Substitutions in an antibody Fv against an archaeal UspA domain-containing protein

The target is a UspA domain-containing protein from Archaea: MIKKKISKILVPLDGSQNSIRGLEMAITLARNCNAIITGIYSINTPPHSEFRGVGSVRESFNKQVKEFMEESKTLAAKNGIMFKEKITNGEIGYNR

The starting Fv has heavy (H:) and light (L:) chains, each numbered sequentially, while target residues carry no prefix: VH: EVQLVESGGGLVKPGGSLKLSCAASGFTISSYSMSWVRQTPEKRLEWVATIKILVGKTYYPDSVKGRFTISRDNAKNSLYLQMSSLRSEDTAMYYCARITPLGVLQYYIDYWGQGTSVTVSS VL: EIVLTQSPALMAASPGEKVTITCSVSLSDSGLEMFWYQQKSETSPKPWIYGTSNLVSGVPVRFSGSGSGTSYSLTISSMEAEDAATYYCQQSLGNPLTFGGGTKLEIK

Structure prediction before any mutation:
Amino acid sequence: MIKKKISKILVPLDGSQNSIRGLEMAITLARNCNAIITGIYSINTPPHSEFRGVGSVRESFNKQVKEFMEESKTLAAKNGIMFKEKITNGEIGYNR
Amino acid sequence: EVQLVESGGGLVKPGGSLKLSCAASGFTISSYSMSWVRQTPEKRLEWVATIKILVGKTYYPDSVKGRFTISRDNAKNSLYLQMSSLRSEDTAMYYCARITPLGVLQYYIDYWGQGTSVTVSS
Amino acid sequence: EIVLTQSPALMAASPGEKVTITCSVSLSDSGLEMFWYQQKSETSPKPWIYGTSNLVSGVPVRFSGSGSGTSYSLTISSMEAEDAATYYCQQSLGNPLTFGGGTKLEIK
Repeated sequence: MIKKKISKILVPLDGSQNSIRGLEMAITLARNCNAIITGIYSINTPPHSEFRGVGSVRESFNKQVKEFMEESKTLAAKNGIMFKEKITNGEIGYNR
Repeated sequence: EVQLVESGGGLVKPGGSLKLSCAASGFTISSYSMSWVRQTPEKRLEWVATIKILVGKTYYPDSVKGRFTISRDNAKNSLYLQMSSLRSEDTAMYYCARITPLGVLQYYIDYWGQGTSVTVSS
Repeated sequence: EIVLTQSPALMAASPGEKVTITCSVSLSDSGLEMFWYQQKSETSPKPWIYGTSNLVSGVPVRFSGSGSGTSYSLTISSMEAEDAATYYCQQSLGNPLTFGGGTKLEIK
């Protein structure tokens, strides 16, 4: 019987303390399995009729998301783990 | 029980230097973003410095950038603020603050220390 | 630079009175959340409300938080003597921590 080796770990990230803990756990697992990590950040997009956001606040948010994903990649690399980032727009309609 | 205990405050002349310490207990300091926040004699709260959890990037407002340095020592479970070129407007109570990020732009202070007083006066 | 403006700076309320403290943001987005801290004389601030409307554990249910866009508020449905304190709002757009100027609330 051939066992499937874990080669890819998906990590949902939102910049919260819990998602950071999840990333650290995923890095530990990836080291043990020689796996790669795909970090997925889903940007919560408001309903279409409400989306009028422009200016420095949106730019600052996008910059901070990119910075967080680059920091996550750096942390993984320090542990010898390949990290692929994926930043997606979330579904229309949301609840906090 | 989470505790943050600041020390190293005191009276210092303008242009002088001071190093503040914050001893953390009840949690591992490397697992949280940490900040220094000061309260002026006028009771305004002012952000002074942040060190973020992942790779330890540091952030400062323009008013202290180049003069203040936040750092941590994970082995001692301690946070530091090195202050130099001190001015009278740096007179304040300095608080150590633990940050719980709820998202990339949602920083919430869940614990404050008791503060250490810094007075910059001739 | 994003500025938080609290009003009023100083107020007094009698026991049982409804209290509303406001915090205005100079620039906002749909993702902005407001955080509130209570500080009593000669003590450090305490976390009070997080994520605009969530009470920190141990905060009396007479407190509530609300708001969106450029206007946020902390409300006390019925003032009690122990609620006399200074309240600060805080947000994290731009800088990691931006504070309002505070509202000192006194008991009458």

All structures and binding outcomes are computed predictions, not measurements.

The first design carries H:L54R + H:G103K. In the starting Fv, the initial reference, H:L54 in CDR-H2 packs against F68 and E71, and H:G103 in CDR-H3 grazes the D14–S16 loop. This binder is predicted to underperform the reference by a wide margin. It has no reliable pose, so contacts cannot explain the loss, though long, charged side chains may fit poorly at either site.

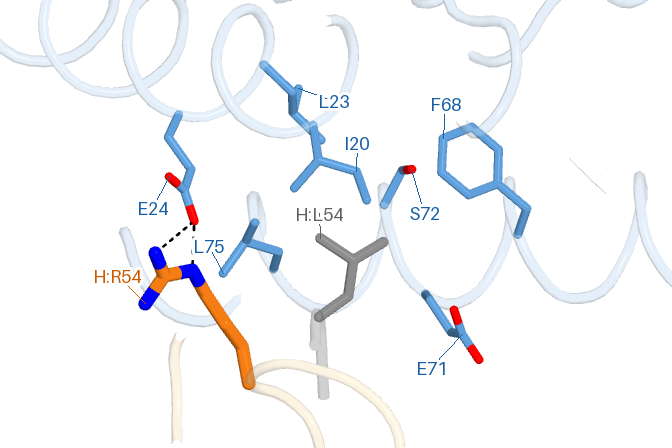
H:L54R near F68, E71 and L75, with the old side chain in gray, the new one in orange and target residues in blue. In every panel, a dashed line is a polar contact in that particular model; the discussion ignores those that don't recur across predictions.

The next design is H:Y32E + H:Y59F + H:G103A + L:L27Y. H:Y32 rests on Q17, H:Y59 hydrogen-bonds to E67, H:G103 borders D14–S16, and L:L27 packs against V57. The set ranks below the reference in predicted binding. H:E32 gains a hydrogen bond to Q17 and a salt bridge to R21, but the H:S31 backbone bond to Q17 disappears. H:F59 lacks the hydroxyl that bonded to E67, L:Y27 only brushes V57 and its neighbors, and H:A103 adds nothing. The losses apparently outweigh the new charge pair.

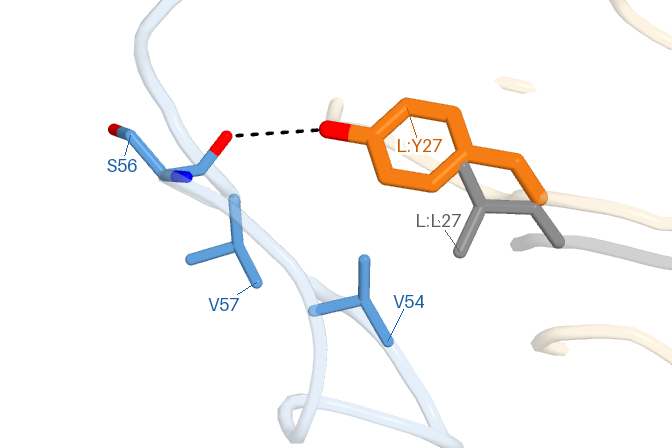
L:L27Y beside V54, S56 and V57.

In H:Y32F + H:L105K + L:E33N + L:G51S, the original H:Y32 contacts Q17 and H:L105 lies against F61 and Q64, while neither light-chain residue steadily touches the target. The predicted outcome is a loss of affinity. No dependable pose emerges, so the cause is uncertain, although burying a lysine charge against F61 could be costly.

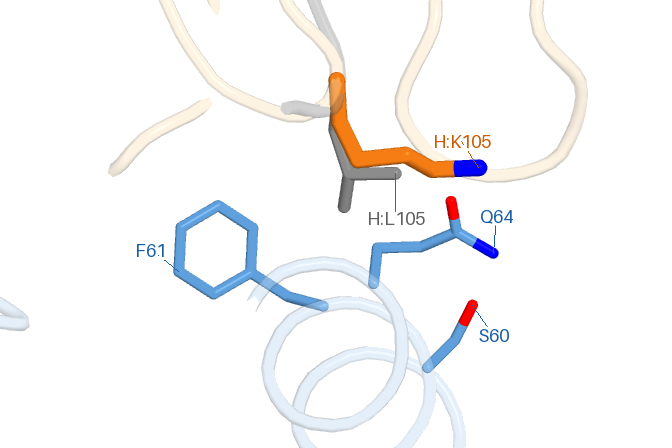
H:L105K with S60, F61 and Q64.

H:T100N + L:G31L replaces a CDR-H3 threonine that lightly touches Q17 and a CDR-L1 glycine with no stable contact. The binder is predicted to outbind the reference and takes its place. L:L31 now packs against F61, H:N100 remains marginal at Q17, and neighboring H:P101 gains packing on S16. Covering an aromatic ring with leucine is the likeliest benefit, but neither substitution is tested alone.

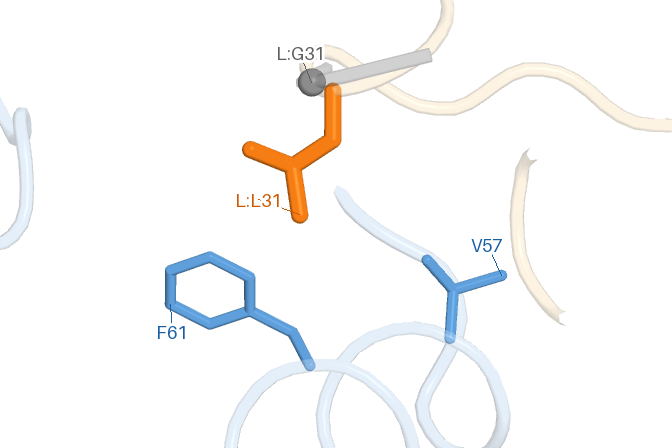
L:G31L next to V57 and F61.

On this background comes H:K52P + H:L54F + H:Y59K + H:G103T. H:K52 skims Q64 and E67, H:L54 contacts F68 and E71, H:Y59 bonds to E67, and H:G103 borders D14–S16. In the prediction, the set falls far below the reference. Its pose is too uncertain to assign contacts. Proline may distort CDR-H2, or the larger residues at H:54 and H:103 may crowd the target.

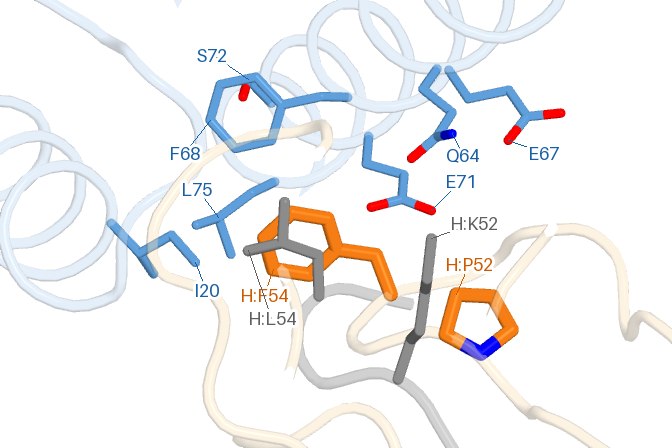
H:L54F and H:K52P near Q64, E67, F68 and E71.

H:P101S changes a proline that packs against S16 and Q17 and shares a backbone hydrogen bond with Q17. A gain of affinity is predicted, and the substitution is carried forward. Serine keeps the S16 packing and the Q17 bond, and adds a hydrogen bond to the G15 backbone. A small donor probably suits this loop, whose backbone offers a partner that proline cannot use. Adjustments elsewhere may contribute: H:S31 bonds to E24, H:L54 moves from F68 to L75, and the H:K57 salt bridge switches from E67 to E70.

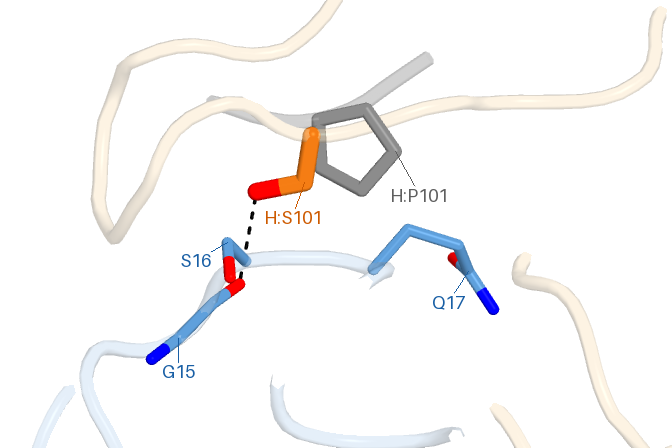
H:P101S against G15, S16 and Q17.

L:D29S alters an aspartate that, in the current reference, packs against P47, H48, S49 and V57 and hydrogen-bonds to H48 and S49. The binder is expected to underperform the reference. Serine retains only a glancing contact with V57, and adjacent L:S28 loses its backbone bond to E50. The shorter, neutral side chain seems unable to hold CDR-L1 against this stretch as the carboxylate does.

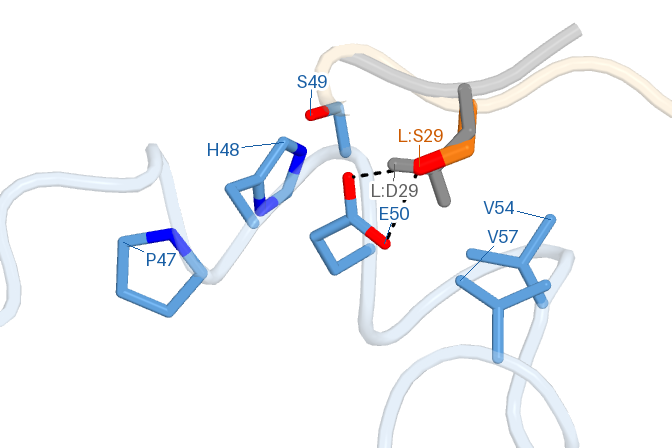
L:D29S with P47, H48, S49 and V57.

H:S31G removes a CDR-H1 side chain that hydrogen-bonds to E24, at a position whose backbone bonds to Q17. Computed binding roughly matches the reference, which is retained. Glycine preserves the backbone bond and gives up E24, suggesting that the side-chain bond is worth little, perhaps because water readily replaces it.

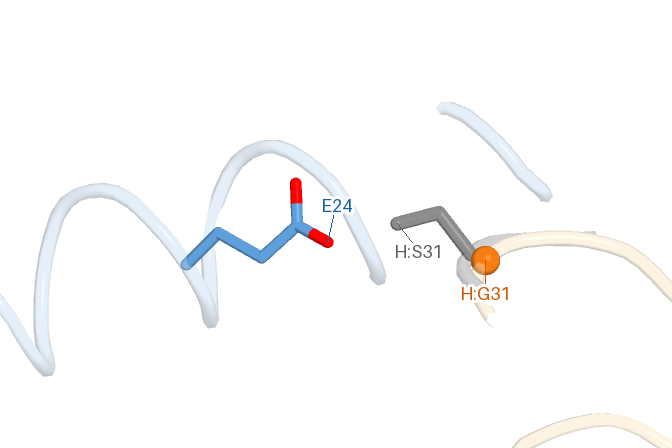
H:S31G opposite E24.

In H:I99A + L:L27H, the isoleucine being replaced grazes Q17 and the leucine lies against G53. The prediction is a loss of affinity. H:A99 still grazes Q17, but L:H27 has no steady contact. H:N100 packing on Q17, H:Y107 packing on Q64 and the L:S28 bond to E50 are also lost. New polar contacts with R58 and Q64 apparently fail to compensate for the looser packing.

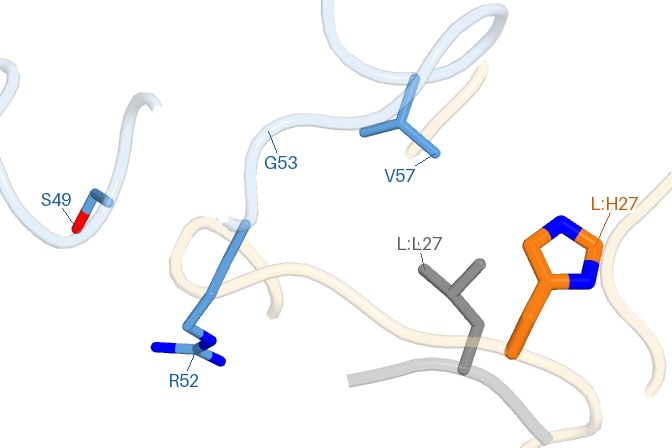
L:L27H near S49, R52, G53 and V57.

H:N100V + H:Y107S changes an asparagine that now packs against Q17 and a tyrosine that both packs against and hydrogen-bonds to Q64. This design is predicted to bind less well than the reference. H:V100 scarcely reaches Q17 and H:S107 leaves the target, although L:L27 and L:L93 gain packing on V57. Either weakened CDR-H3 contact could account for the decline.

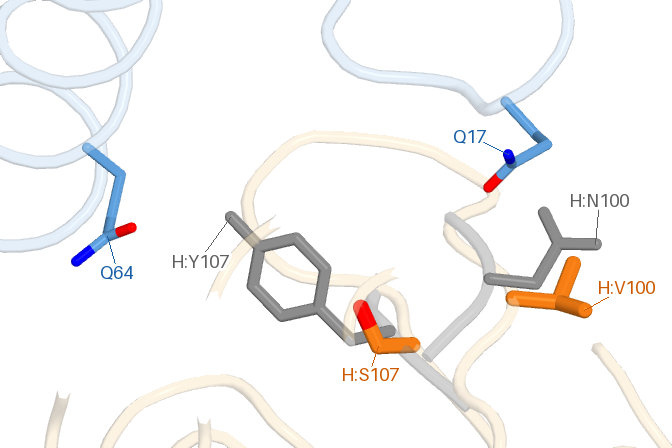
H:N100V and H:Y107S with Q17 and Q64.

The next design combines H:L54Y + H:V104Q + L:S28H + L:D29L. H:L54 contacts T74, L75 and K78, and H:V104 sits among Y41, F61, Q64 and V65. L:S28 bonds to the E50 backbone, and L:D29 holds P47–S49 and V57. The set greatly underperforms the reference in modeled binding. The pose shifts, with H:Y54 moving to I20, E24 and L75, and H:Q104 to D14, S42 and N44. L:H28 loses contact and L:L29 keeps only V57. Polar glutamine probably suits the largely hydrophobic valine site poorly, and leucine cannot reproduce the aspartate's hydrogen bonds, though these effects are not separated.

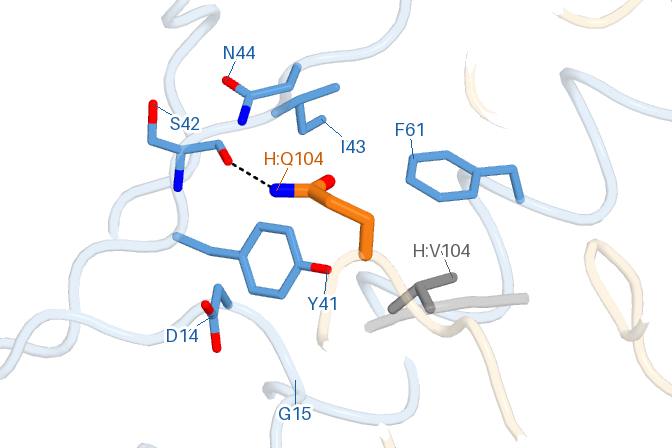
H:V104Q among D14, Y41, S42, N44 and F61.

H:S101N replaces the serine that bonds to the G15 and Q17 backbones and packs against S16. Predicted affinity falls. Asparagine keeps the S16 and Q17 contacts but loses G15, while H:L54 and H:K57 return to F68 and E67, much as with proline. Polarity alone therefore seems insufficient, and the short reach of the serine hydroxyl probably matters.

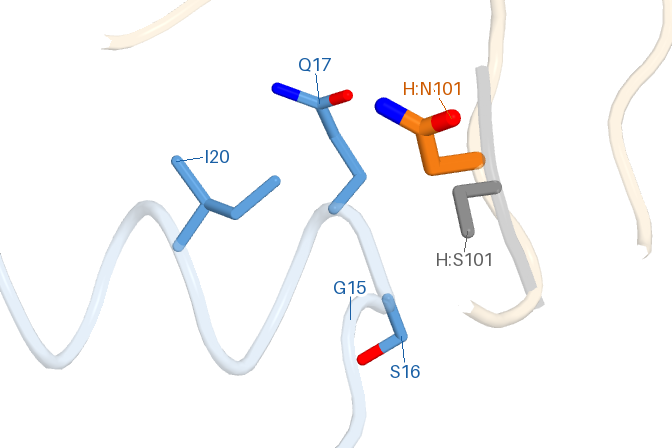
H:S101N beside G15, S16, Q17 and I20.

H:Y107F + L:L93M alters the tyrosine bonded to Q64 and a CDR-L3 leucine that brushes V57 and S60. The binder is predicted to underperform the reference. L:M93 packs against V57, but H:F107 has no stable contact. The missing hydroxyl may be what held the ring at Q64, although a cost from methionine cannot be excluded.

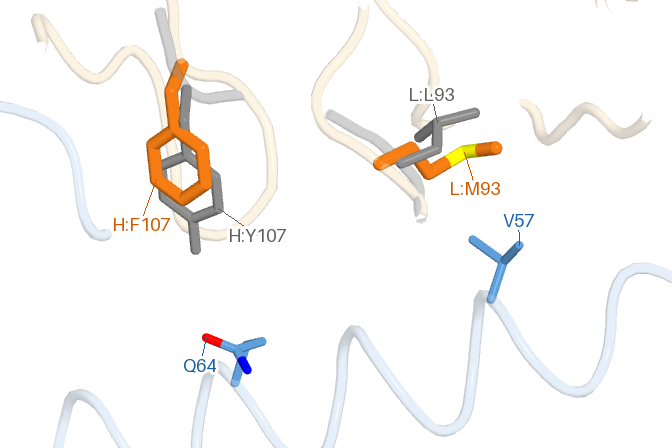
L:L93M and H:Y107F with V57 and Q64.

In H:I53A + H:K57R + H:I109V + L:P96A, the original H:I53 packs against I20 and E71 and H:K57 pairs with E70, while the other residues make no steady contact. The set outperforms the reference in predicted binding and becomes the new reference. H:R57 packs against E71 and forms a salt bridge with it. H:A53 touches the target only lightly, while H:L54 gains I20, H:V55 gains L75 and L:D29 gains R58. The smaller alanine and broader arginine may let CDR-H2 settle better against the helices, though no substitution is isolated. The H:Y107 bond to Q64 and H:N100 packing on Q17 disappear, so neither appears indispensable.

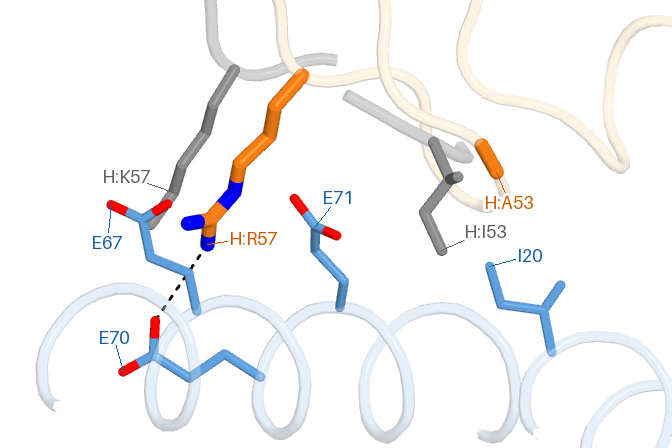
H:K57R and H:I53A near I20, E67, E70 and E71.

H:S31K + H:G103S + H:L105H + L:S30N follows. H:S31 bonds to Q17 and E24, H:G103 borders D14–S16, H:L105 rests on F61, and L:S30 hydrogen-bonds to R58. The computed outcome is a loss of affinity. H:K31 keeps only the Q17 bond, H:H105 stays on F61, and L:N30 trades R58 for packing against P46 and S49. H:S103 still only grazes the loop, while nearby H:S101 loses its G15 bond. The missing G15 and R58 bonds are plausible causes.

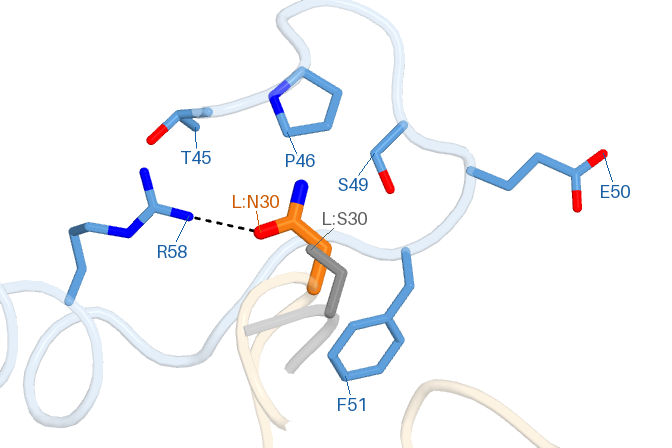
L:S30N with P46, S49 and R58.

H:S31G is applied to the current reference, where the serine again bonds to E24 and, through its backbone, to Q17. The binder is predicted to roughly match the reference, so serine stays. The Q17 bond persists, and CDR-H2 gains packing on I20, L23 and F68. The E24 bond again appears expendable.

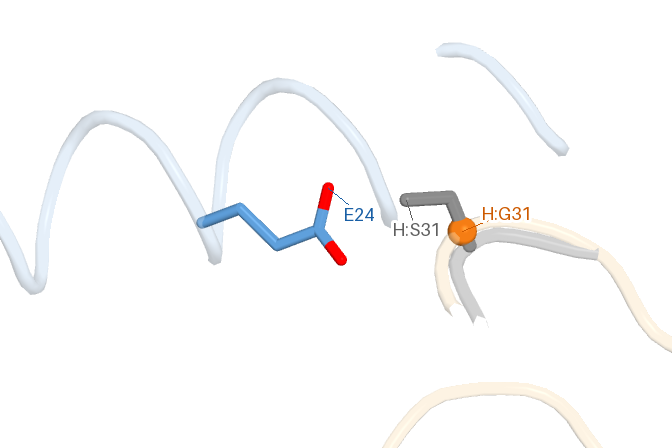
H:S31G alongside E24.

H:L105F + L:D29N changes the leucine on F61 and the aspartate that now packs against V57 and R58 and forms a salt bridge with R58. The pair ranks below the reference in predicted affinity. H:F105 spreads over F61, Q64 and V65, but H:V104 loses F61. L:N29 only skims V57, and the L:S30 bond to R58 also goes. Removing the charge probably loosens CDR-L1, consistent with L:D29S, although phenylalanine may also displace H:V104.

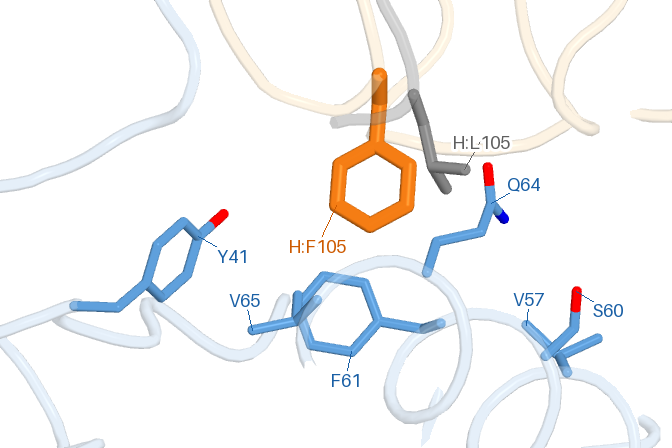
L105F of the heavy chain (H:L105F) among Y41, F61, Q64 and V65.

The best design overall, predicted to bind far better than the starting Fv and modeled with a confident interface, carries H:I53A + H:K57R + H:T100N + H:P101S + H:I109V + L:G31L + L:P96A: VH: EVQLVESGGGLVKPGGSLKLSCAASGFTISSYSMSWVRQTPEKRLEWVATIKALVGRTYYPDSVKGRFTISRDNAKNSLYLQMSSLRSEDTAMYYCARINSLGVLQYYVDYWGQGTSVTVSS VL: EIVLTQSPALMAASPGEKVTITCSVSLSDSLLEMFWYQQKSETSPKPWIYGTSNLVSGVPVRFSGSGSGTSYSLTISSMEAEDAATYYCQQSLGNALTFGGGTKLEIK

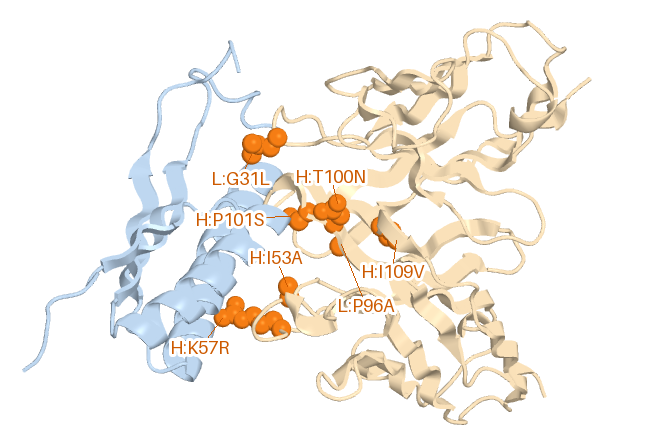
The final complex, with the target in pale blue, the binder in pale orange and side chains that differ from the start as orange spheres.

The predictions favor aliphatic side chains on this target's hydrophobic patches. H:V104 sits among Y41, F61 and V65, H:L105 and L:L31 cover F61, and L:L27, L:L32 and L:L93 surround V57. H:L54 and H:V55 together cover I20, T74 and L75. Around this packing, the best-supported polar choices, each tested by single substitution, are serine at H:101 for the G15 backbone and aspartate at L:29, which pairs with R58 in the final complex. Combined substitutions give weaker support to arginine at H:57 for E71, tyrosine at H:59 for E67 and serine at L:30 for R58. H:31 accepts serine or glycine, both of which keep the backbone bond to Q17.

The predictions disfavor neutral replacements for L:D29, and proline or asparagine at H:101. Less certainly, because other changes always accompany them, they also disfavor adding a side chain at H:G103, placing polar or charged residues at H:104 or H:105, and exchanging the leucines at H:54 or L:27 for aromatic residues.